# Changing a minibinder against an ankyrin repeat protein

The target is an ankyrin repeat-containing protein from malvids.

Target sequence: MMVAAQIEDINLLYELIQNDLYVLQCIDDVPFFHTLLHVATSFGHIEFMIEMIKLKSTFAKKLNQAGFSPMHLSLQNDRTQTVLRLLRFDEDLVCVKGRDDLTPLYLVVQTRNIDLLIKLLKVCPEAIEHVTVRDETVFHLAVKNDMFEAFQVFVGWLIRSPNEFAQRWEKELLSWTDIDGNTVLHITTI

Starting binder: SSRRRALTPEEQEEEREIFRTYLGQSRELDRLGPDNMSEAELRERQRRLYQEFLRKVRAFYARVDQ

The predicted pose of the binder on its target:
């Protein structure tokens, strides 16, 4: 099955599972597994990905043994079109916590793809309140990595959002500290 | 040594004022800019505000950490 996902052979996929769909169901019982959807999204194989979502939609939130969902892998492999297709299926995928409590929103900051960042933030604004295992907000990450445009996206969201949640974050941003006790502004001096 | 000392209440207010000034300047430029300049010029002006904000923060912490 992994070879079928690697070469995007949908006919081979259906030949292999036609007599035993129970195999796909058994994977749901395994807490960490590198599924066929992980492989397809890593390679950017959109048609295979769509077929896997039809067969086992629960794989979209499954973490592999490294702690990454299909969307995490799509971002890590710079597969922008795969990310956009996963969003059409389920917008909550932006908020799935992976290894070190990293969400896809965190990973897109590292890609420096500002258009994609704006789209993910519009889809799941509550992801901005999530922090990494180091208690880092996306603001900490943007400053730490010297990412002016990402920082401006987050500031602009705070300024323009009528959302009560965004207004609360504006007041609290300066007091939030990472595990080293650094606020966002502290990090600008490092 | 791995953690910075706590800011005094006066220092906390100074830090907040640096940030509020930046947000106010950025908000005003964002409100007026589209009618008065290109998108590229607006982006460049926002970048300059951010750089000035960083200079003020760095100067603030240089004083606090002395």
């Amino acid at each position: 099955m992994m070879v079928a996902a690697q070469i995007e052979d949908i006919n081979l996929l259906y030949e292999l599972i036609q007599n035993d769909l129970y195999v796909l169901q058994c994977i749901d019982d395994v807490p960490f597994f590198h599924t066929l959807l992980h492989v397809a999204t890593s390679f950017g194989h959109i048609e295979f990905m769509i077929e896997m979502i039809k067969l086992k939609s629960t794989f979209a939130k499954k973490l592999n043994q490294a702690g990454f969902s299909p969307m995490h892998l799509s971002l890590q492999n710079d597969r922008t079109q795969t990310v956009l297709r996963l969003l059409r299926f389920d917008e909550d995928l932006v908020c799935v916590k992976g290894r070190d409590d990293l969400t896809p929103l965190y990973l897109v900051v590292q890609t420096r793809n500002i258009d994609l960042l704006i789209k993910l933030l519009k889809v799941c604004p509550e992801a901005i309140e999530h922090v990494t295992v180091r208690d880092e907000t996306v603001f900490h990450l943007a400053v730490k990595n010297d990412m002016f445009e990402a920082f401006q996206v987050f500031v602009g969201w705070l300024i323009r959002s009528p959302n009560e949640f965004a207004q609360r974050w504006e007041k609290e941003l300066l007091s939030w500290t990472d595990i080293d006790g650094n606020t966002v502004l502290h990090i600008t001096t490092i | 040594s791995s953690r910075r000392r706590a800011l005094t209440p006066e220092e906390q207010e100074e830090e907040r004022e640096i940030f509020r000034t930046y947000l106010g300047q950025s908000r005003e430029l964002d409100r007026l800019g589209p009618d008065n300049m290109s998108e590229a010029e607006l982006r460049e002006r926002q970048r300059r505000l951010y750089q000035e904000f960083l200079r003020k923060v760095r100067a603030f912490y240089a004083r606090v950490d002395q």

All structures and binding effects described here are computed predictions, not measurements.

## p.Ser2Pro

Q: Our template, the best design so far, is initially the starting binder. What happens to binding with p.Ser2Pro?

A: Predicted binding stays about level. The binder's loop residue Ser2 only grazes target Asp180, and proline makes no lasting contact, so little seems at stake. The template stays.

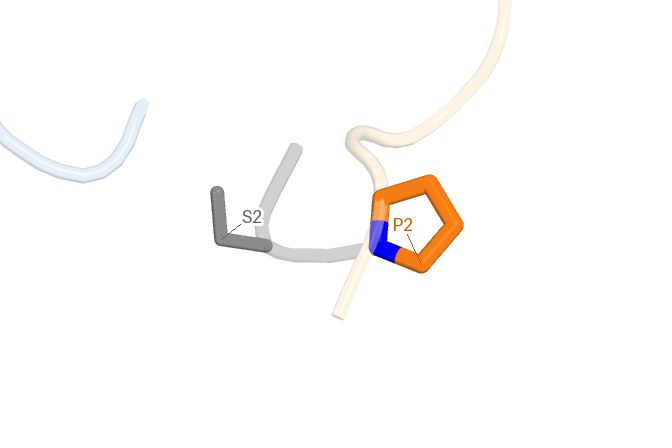
The p.Ser2Pro change, with the old binder overlaid on the new pose: old side chain gray, new one orange, and no target residue (otherwise blue) near enough to draw. Here and below, any dashes link polar atoms that lie close in one sampled model; some don't hold up in repeat predictions, and the text doesn't count them.

## p.Arg27Lys

Q: True or false: the p.Arg27Lys candidate binds less tightly than the template.

A: False; modelled binding is roughly equal. In binder helix 1, lysine still rests against target Ile159 but lacks arginine's salt bridge to target Glu170, suggesting that this bridge is dispensable. We keep Arg27.

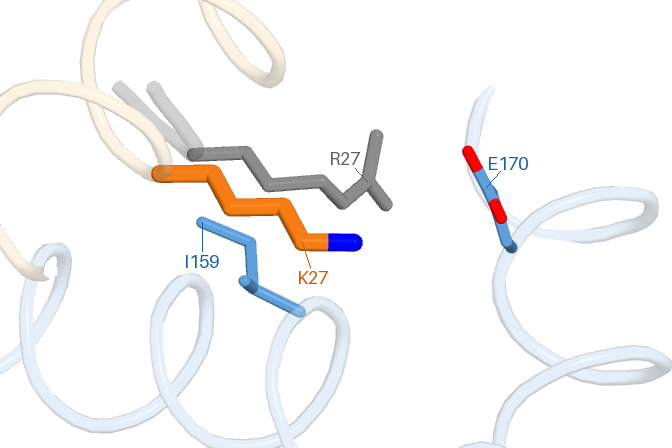
The p.Arg27Lys change beside target Ile159 and Glu170.

## p.Gln46Trp

Q: How would you characterise the impact of p.Gln46Trp on the bound state?

A: It is predicted to be stabilised. Gln46, in binder helix 2, merely brushes target Phe148 and Gln152, whereas tryptophan lies against Gln152. Its broad ring may bury enough surface to outweigh the loss of binder Tyr22's hydrogen bond to that same glutamine. This candidate becomes the template.

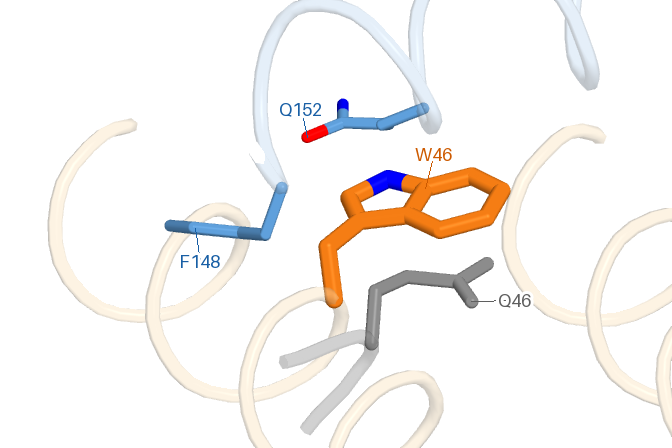
The p.Gln46Trp change beside target Phe148 and Gln152.

## p.Phe53Leu

Q: Suppose we introduce p.Phe53Leu. What happens to binding?

A: Predicted binding increases. In binder helix 2, the smaller leucine keeps phenylalanine's hydrophobic contact with target Phe151 but gives up target Leu185, as does binder Tyr61. Binder Arg4 gains a hydrogen bond to target His186, though the contacts do not clearly explain the improvement. Leu53 joins the template.

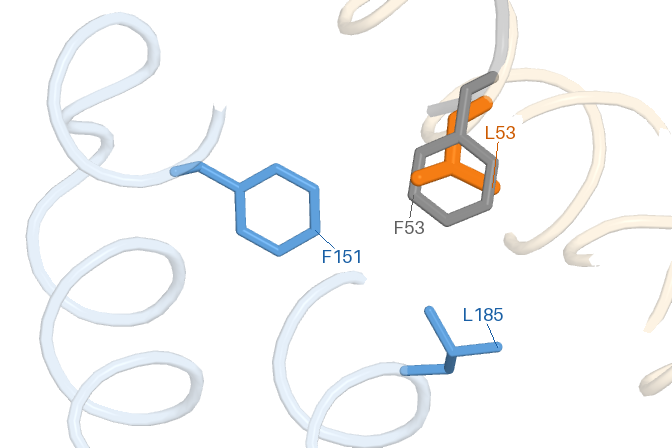
The p.Phe53Leu change beside target Phe151 and Leu185.

## p.Tyr22Phe, p.Arg27Leu and p.Leu53Gln

Q: True or false: combining p.Tyr22Phe, p.Arg27Leu and p.Leu53Gln weakens binding.

A: True; predicted binding is far weaker, and no reliable bound arrangement emerges. In the template, Tyr22 meets target Phe151 and Val155, Arg27 meets target Ile159, and Leu53 meets target Phe151. Polar glutamine may suit this oily surface poorly, but the binder also loses a hydroxyl and a charge, so no single change can be blamed. The template stands.

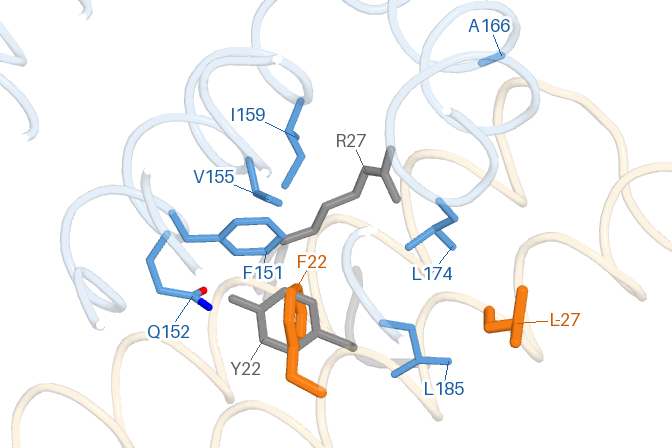
The p.Tyr22Phe and p.Arg27Leu changes, with target residues including Phe151, Val155 and Ile159.

## p.Phe19Trp

Q: What does p.Phe19Trp do to the bound state?

A: Its computed stability is about the same. Phe19, in binder helix 1, touches target Glu170, Leu173 and Leu174. The larger tryptophan keeps the leucines and trades Glu170 for target Phe151 and Leu185. Among other shifts, binder Arg4 and Tyr61 lose hydrogen bonds to target His186, perhaps cancelling the added packing. Phe19 stays.

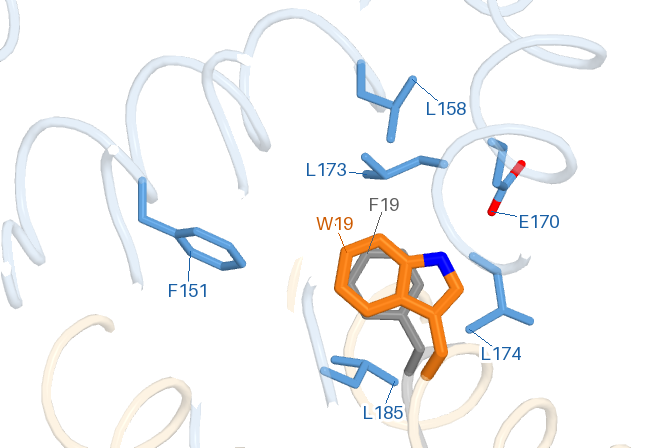
The p.Phe19Trp change, with target residues including Phe151, Leu173, Leu174 and Leu185.

## p.Arg16Tyr

Q: What happens to binding if we introduce p.Arg16Tyr?

A: It is expected to stay roughly put. Tyrosine in binder helix 1 keeps arginine's contact with target Leu174 and adds target Lys171. Meanwhile, target Glu170 switches its salt bridge from binder Arg20 to Arg27 and parts from binder Phe19. The trade appears even, and Arg16 remains.

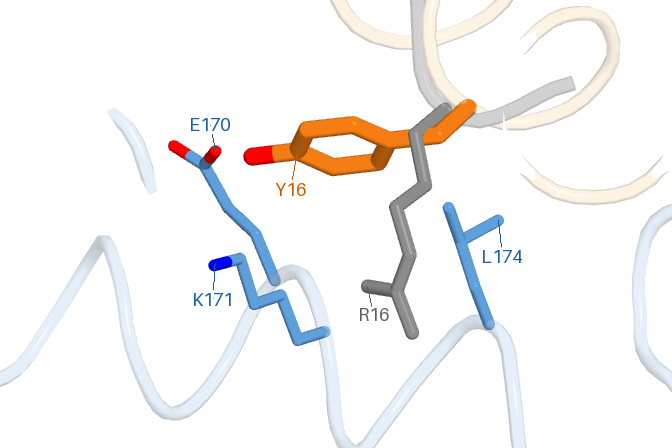
The p.Arg16Tyr change beside target Glu170, Lys171 and Leu174.

## p.Arg43Ile

Q: True or false: p.Arg43Ile loosens the binder's hold.

A: False; predicted binding is similar. Arg43, in binder helix 2, lies against target Phe148 and forms a salt bridge with target Glu149, while short, uncharged isoleucine only skims Phe148. New contacts may compensate: binder Trp46 reaches Phe148, and binder Arg4 hydrogen-bonds to target Thr189. The template is unchanged.

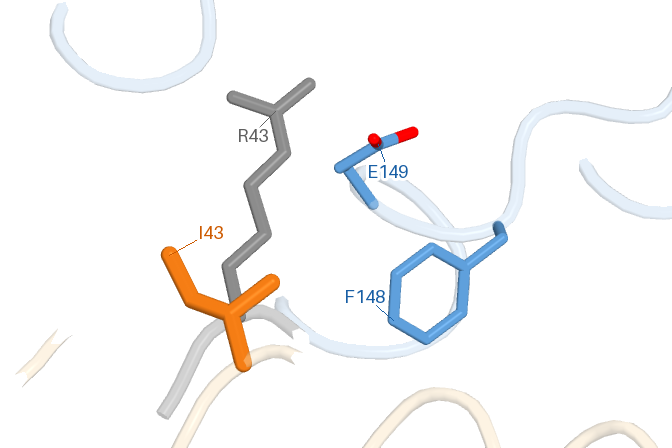
The p.Arg43Ile change beside target Phe148 and Glu149.

## p.Tyr50Asn

Q: How does p.Tyr50Asn affect the bound state?

A: The modelled complex is destabilised. Tyr50, in binder helix 2, spans target Phe148 and Phe151; small, polar asparagine reaches only Phe148. Binder Arg43 also loses target Glu149, and binder Arg47 loses target Phe148. Despite gains elsewhere, these target rings probably need a larger, more hydrophobic partner. We keep Tyr50.

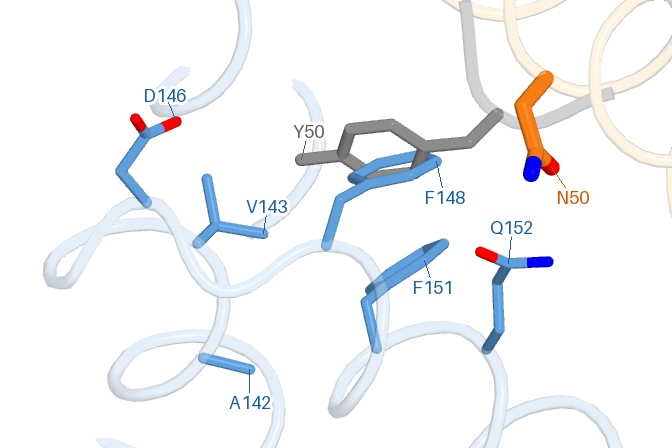
The p.Tyr50Asn change, with target residues including Phe148 and Phe151.

## p.Arg4Lys, p.Leu23Phe and p.Trp46Asn

Q: Suppose p.Arg4Lys, p.Leu23Phe and p.Trp46Asn arrive together. What happens to binding?

A: Predicted binding decreases. In the binder's loop, Lys4 loses arginine's hydrogen bonds to target His186 and the Gly181 backbone. Binder Phe23 keeps target Glu170 and adds Val155, Leu158 and Ile159, while binder Asn46 still meets target Gln152 with a much smaller side chain. Lost bonds, crowding or reduced burial could each contribute. None of these changes is kept.

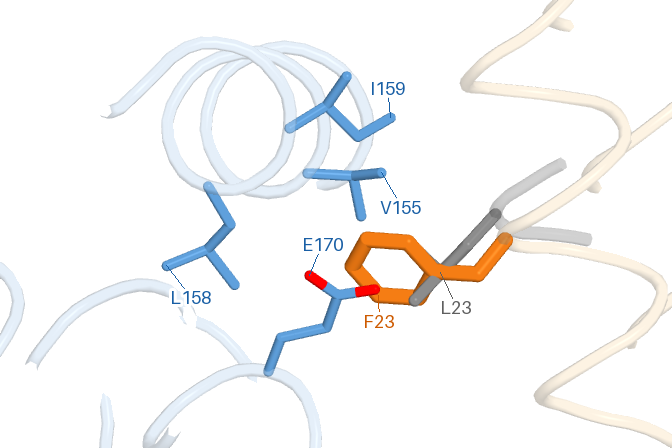
The p.Leu23Phe change beside target Val155, Leu158, Ile159 and Glu170.

## p.Phe19Leu, p.Tyr50Met and p.Tyr61Arg

Q: True or false: the candidate with p.Phe19Leu, p.Tyr50Met and p.Tyr61Arg binds less tightly than the template.

A: True, by a wide predicted margin, and its placement on the target is uncertain. The binder loses aromatic rings along the interface: Phe19 against target Glu170, Leu173 and Leu174; Tyr50 against target Phe148 and Phe151; and Tyr61 against target His186 and Thr189. Flexible replacements may fit these surfaces poorly, though their effects cannot be separated. The template stays.

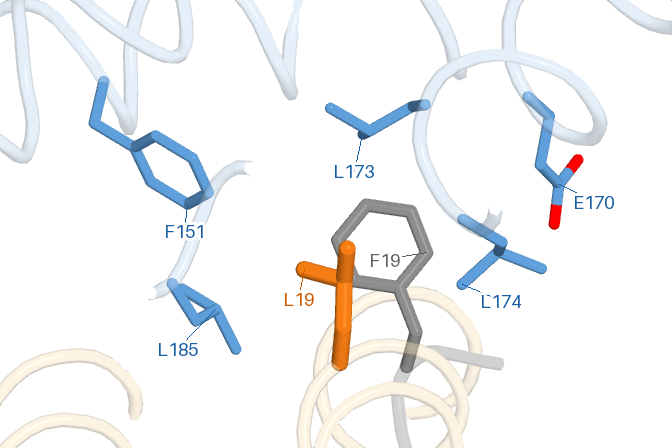
The p.Phe19Leu change, with target residues including Glu170, Leu173 and Leu174.

## p.Arg47Ile

Q: How would you describe the bound state after p.Arg47Ile?

A: Its predicted stability is essentially unaltered. From binder helix 2, both arginine and isoleucine lean on target Phe148, suggesting that this contact needs hydrocarbon surface more than charge. Arg47 is retained.

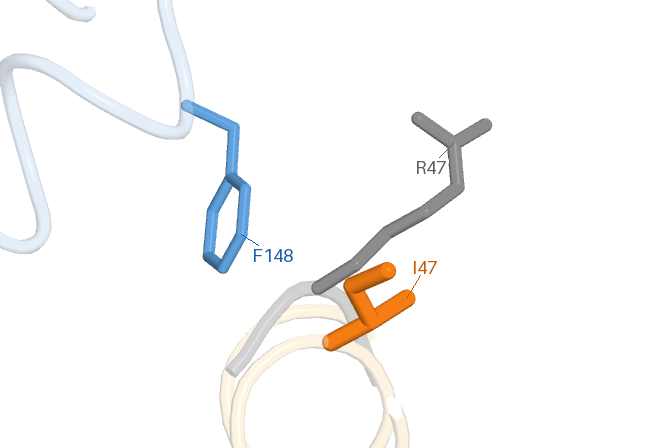
The p.Arg47Ile change beside target Phe148.

## p.Leu23His

Q: What becomes of binding with p.Leu23His?

A: Computed binding falls sharply, leaving no dependable picture of the complex. Leu23, in binder helix 1, rests against target Glu170, near the target's hydrophobic Val155, Leu158 and Ile159. Burying histidine's polar ring there is plausibly costly. We keep Leu23.

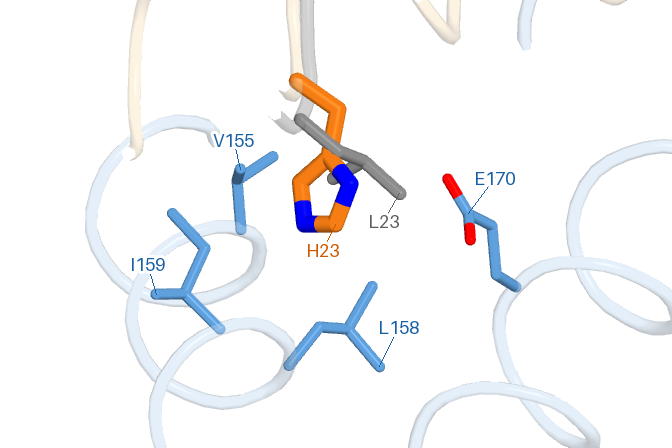
The p.Leu23His change beside target Val155, Leu158, Ile159 and Glu170.

## p.Arg4Ala, p.Arg20Val and p.Leu23Met

Q: True or false: p.Arg4Ala, p.Arg20Val and p.Leu23Met together weaken binding.

A: False; modelled binding is roughly equal. Binder Ala4 gives up the hydrogen bonds to target Gly181 and His186. Binder Val20 loses the salt bridge to target Glu170, which binder Arg27 takes over. Flexible, nonpolar Met23 keeps target Glu170 and adds target Val155, possibly offsetting the losses. Neither replaced arginine appears essential here, but the template stays.

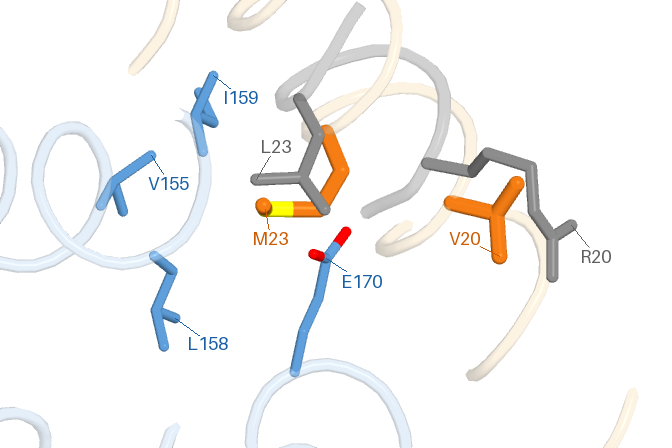
The p.Leu23Met and p.Arg20Val changes beside target Val155, Leu158, Ile159 and Glu170.

## p.Leu53Phe, p.Val57Gly and p.Tyr61Phe

Q: How would you characterise the bound state with p.Leu53Phe, p.Val57Gly and p.Tyr61Phe?

A: It is predicted to be stabilised. Along binder helix 2, the restored Phe53 keeps target Phe151 and adds Val184 and Leu185. Gly57 only brushes target Leu185, where valine sits snugly in the template. Phe61 loses tyrosine's hydrogen bond to target His186 but still touches it and Thr189, and adds Leu185.

From binder helix 1, Ile18 reaches target Leu185, Phe19 reaches target Phe151, and Glu15 hydrogen-bonds to target Thr183. Glycine usually destabilises helices, but here it may make room for the rings, which could explain why Leu53 is preferred alongside Val57. No change can be credited alone, and together they form the new template.

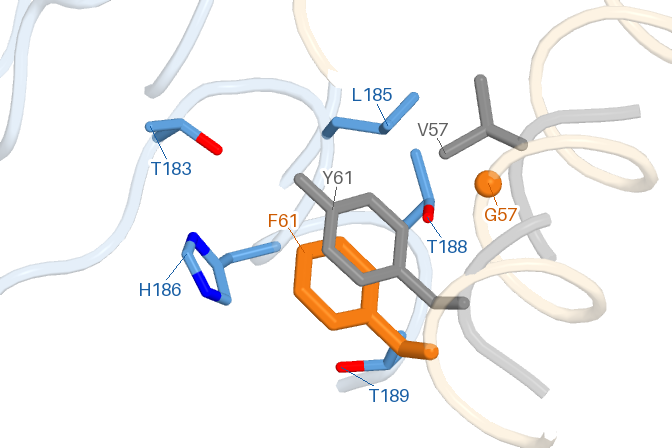
The p.Tyr61Phe and p.Val57Gly changes beside target Thr183, Leu185, His186, Thr188 and Thr189.

## What this target wants from a binder

The best design carries p.Gln46Trp, p.Val57Gly and p.Tyr61Phe, with position 53 back to phenylalanine. Its predicted binding is far better than the starting binder's, and its interface is modelled with moderate confidence.

Final binder: SSRRRALTPEEQEEEREIFRTYLGQSRELDRLGPDNMSEAELRERWRRLYQEFLRKGRAFFARVDQ

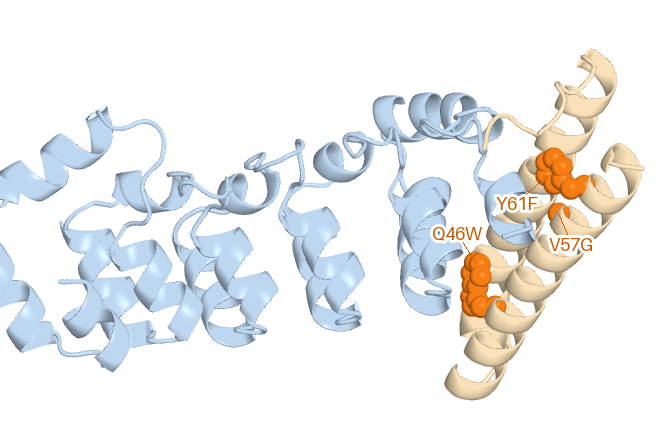
The final complex, with the target pale blue, the binder pale orange and side chains that differ from the start as orange spheres.

The predictions favor a hydrophobic, ring-rich binder face. Phe19, Tyr22, Tyr50 and Phe53 gather around target Phe151; Trp46 covers target Phe148 and Gln152; and Ile18, Phe53 and Phe61 meet target Leu185. Binder position 53 does well with leucine, or with phenylalanine alongside Gly57 and Phe61. Position 23 favors leucine, with methionine tolerated in combination.

The binder's arginines at 16, 27, 43 and 47 each accept the replacement tried, without predicted gain. The predictions argue against histidine at 23, asparagine at 50, and removing the rings at 19, 50 and 61 together. They also disfavor the combinations containing Gln53 or Asn46, although neither is tested alone.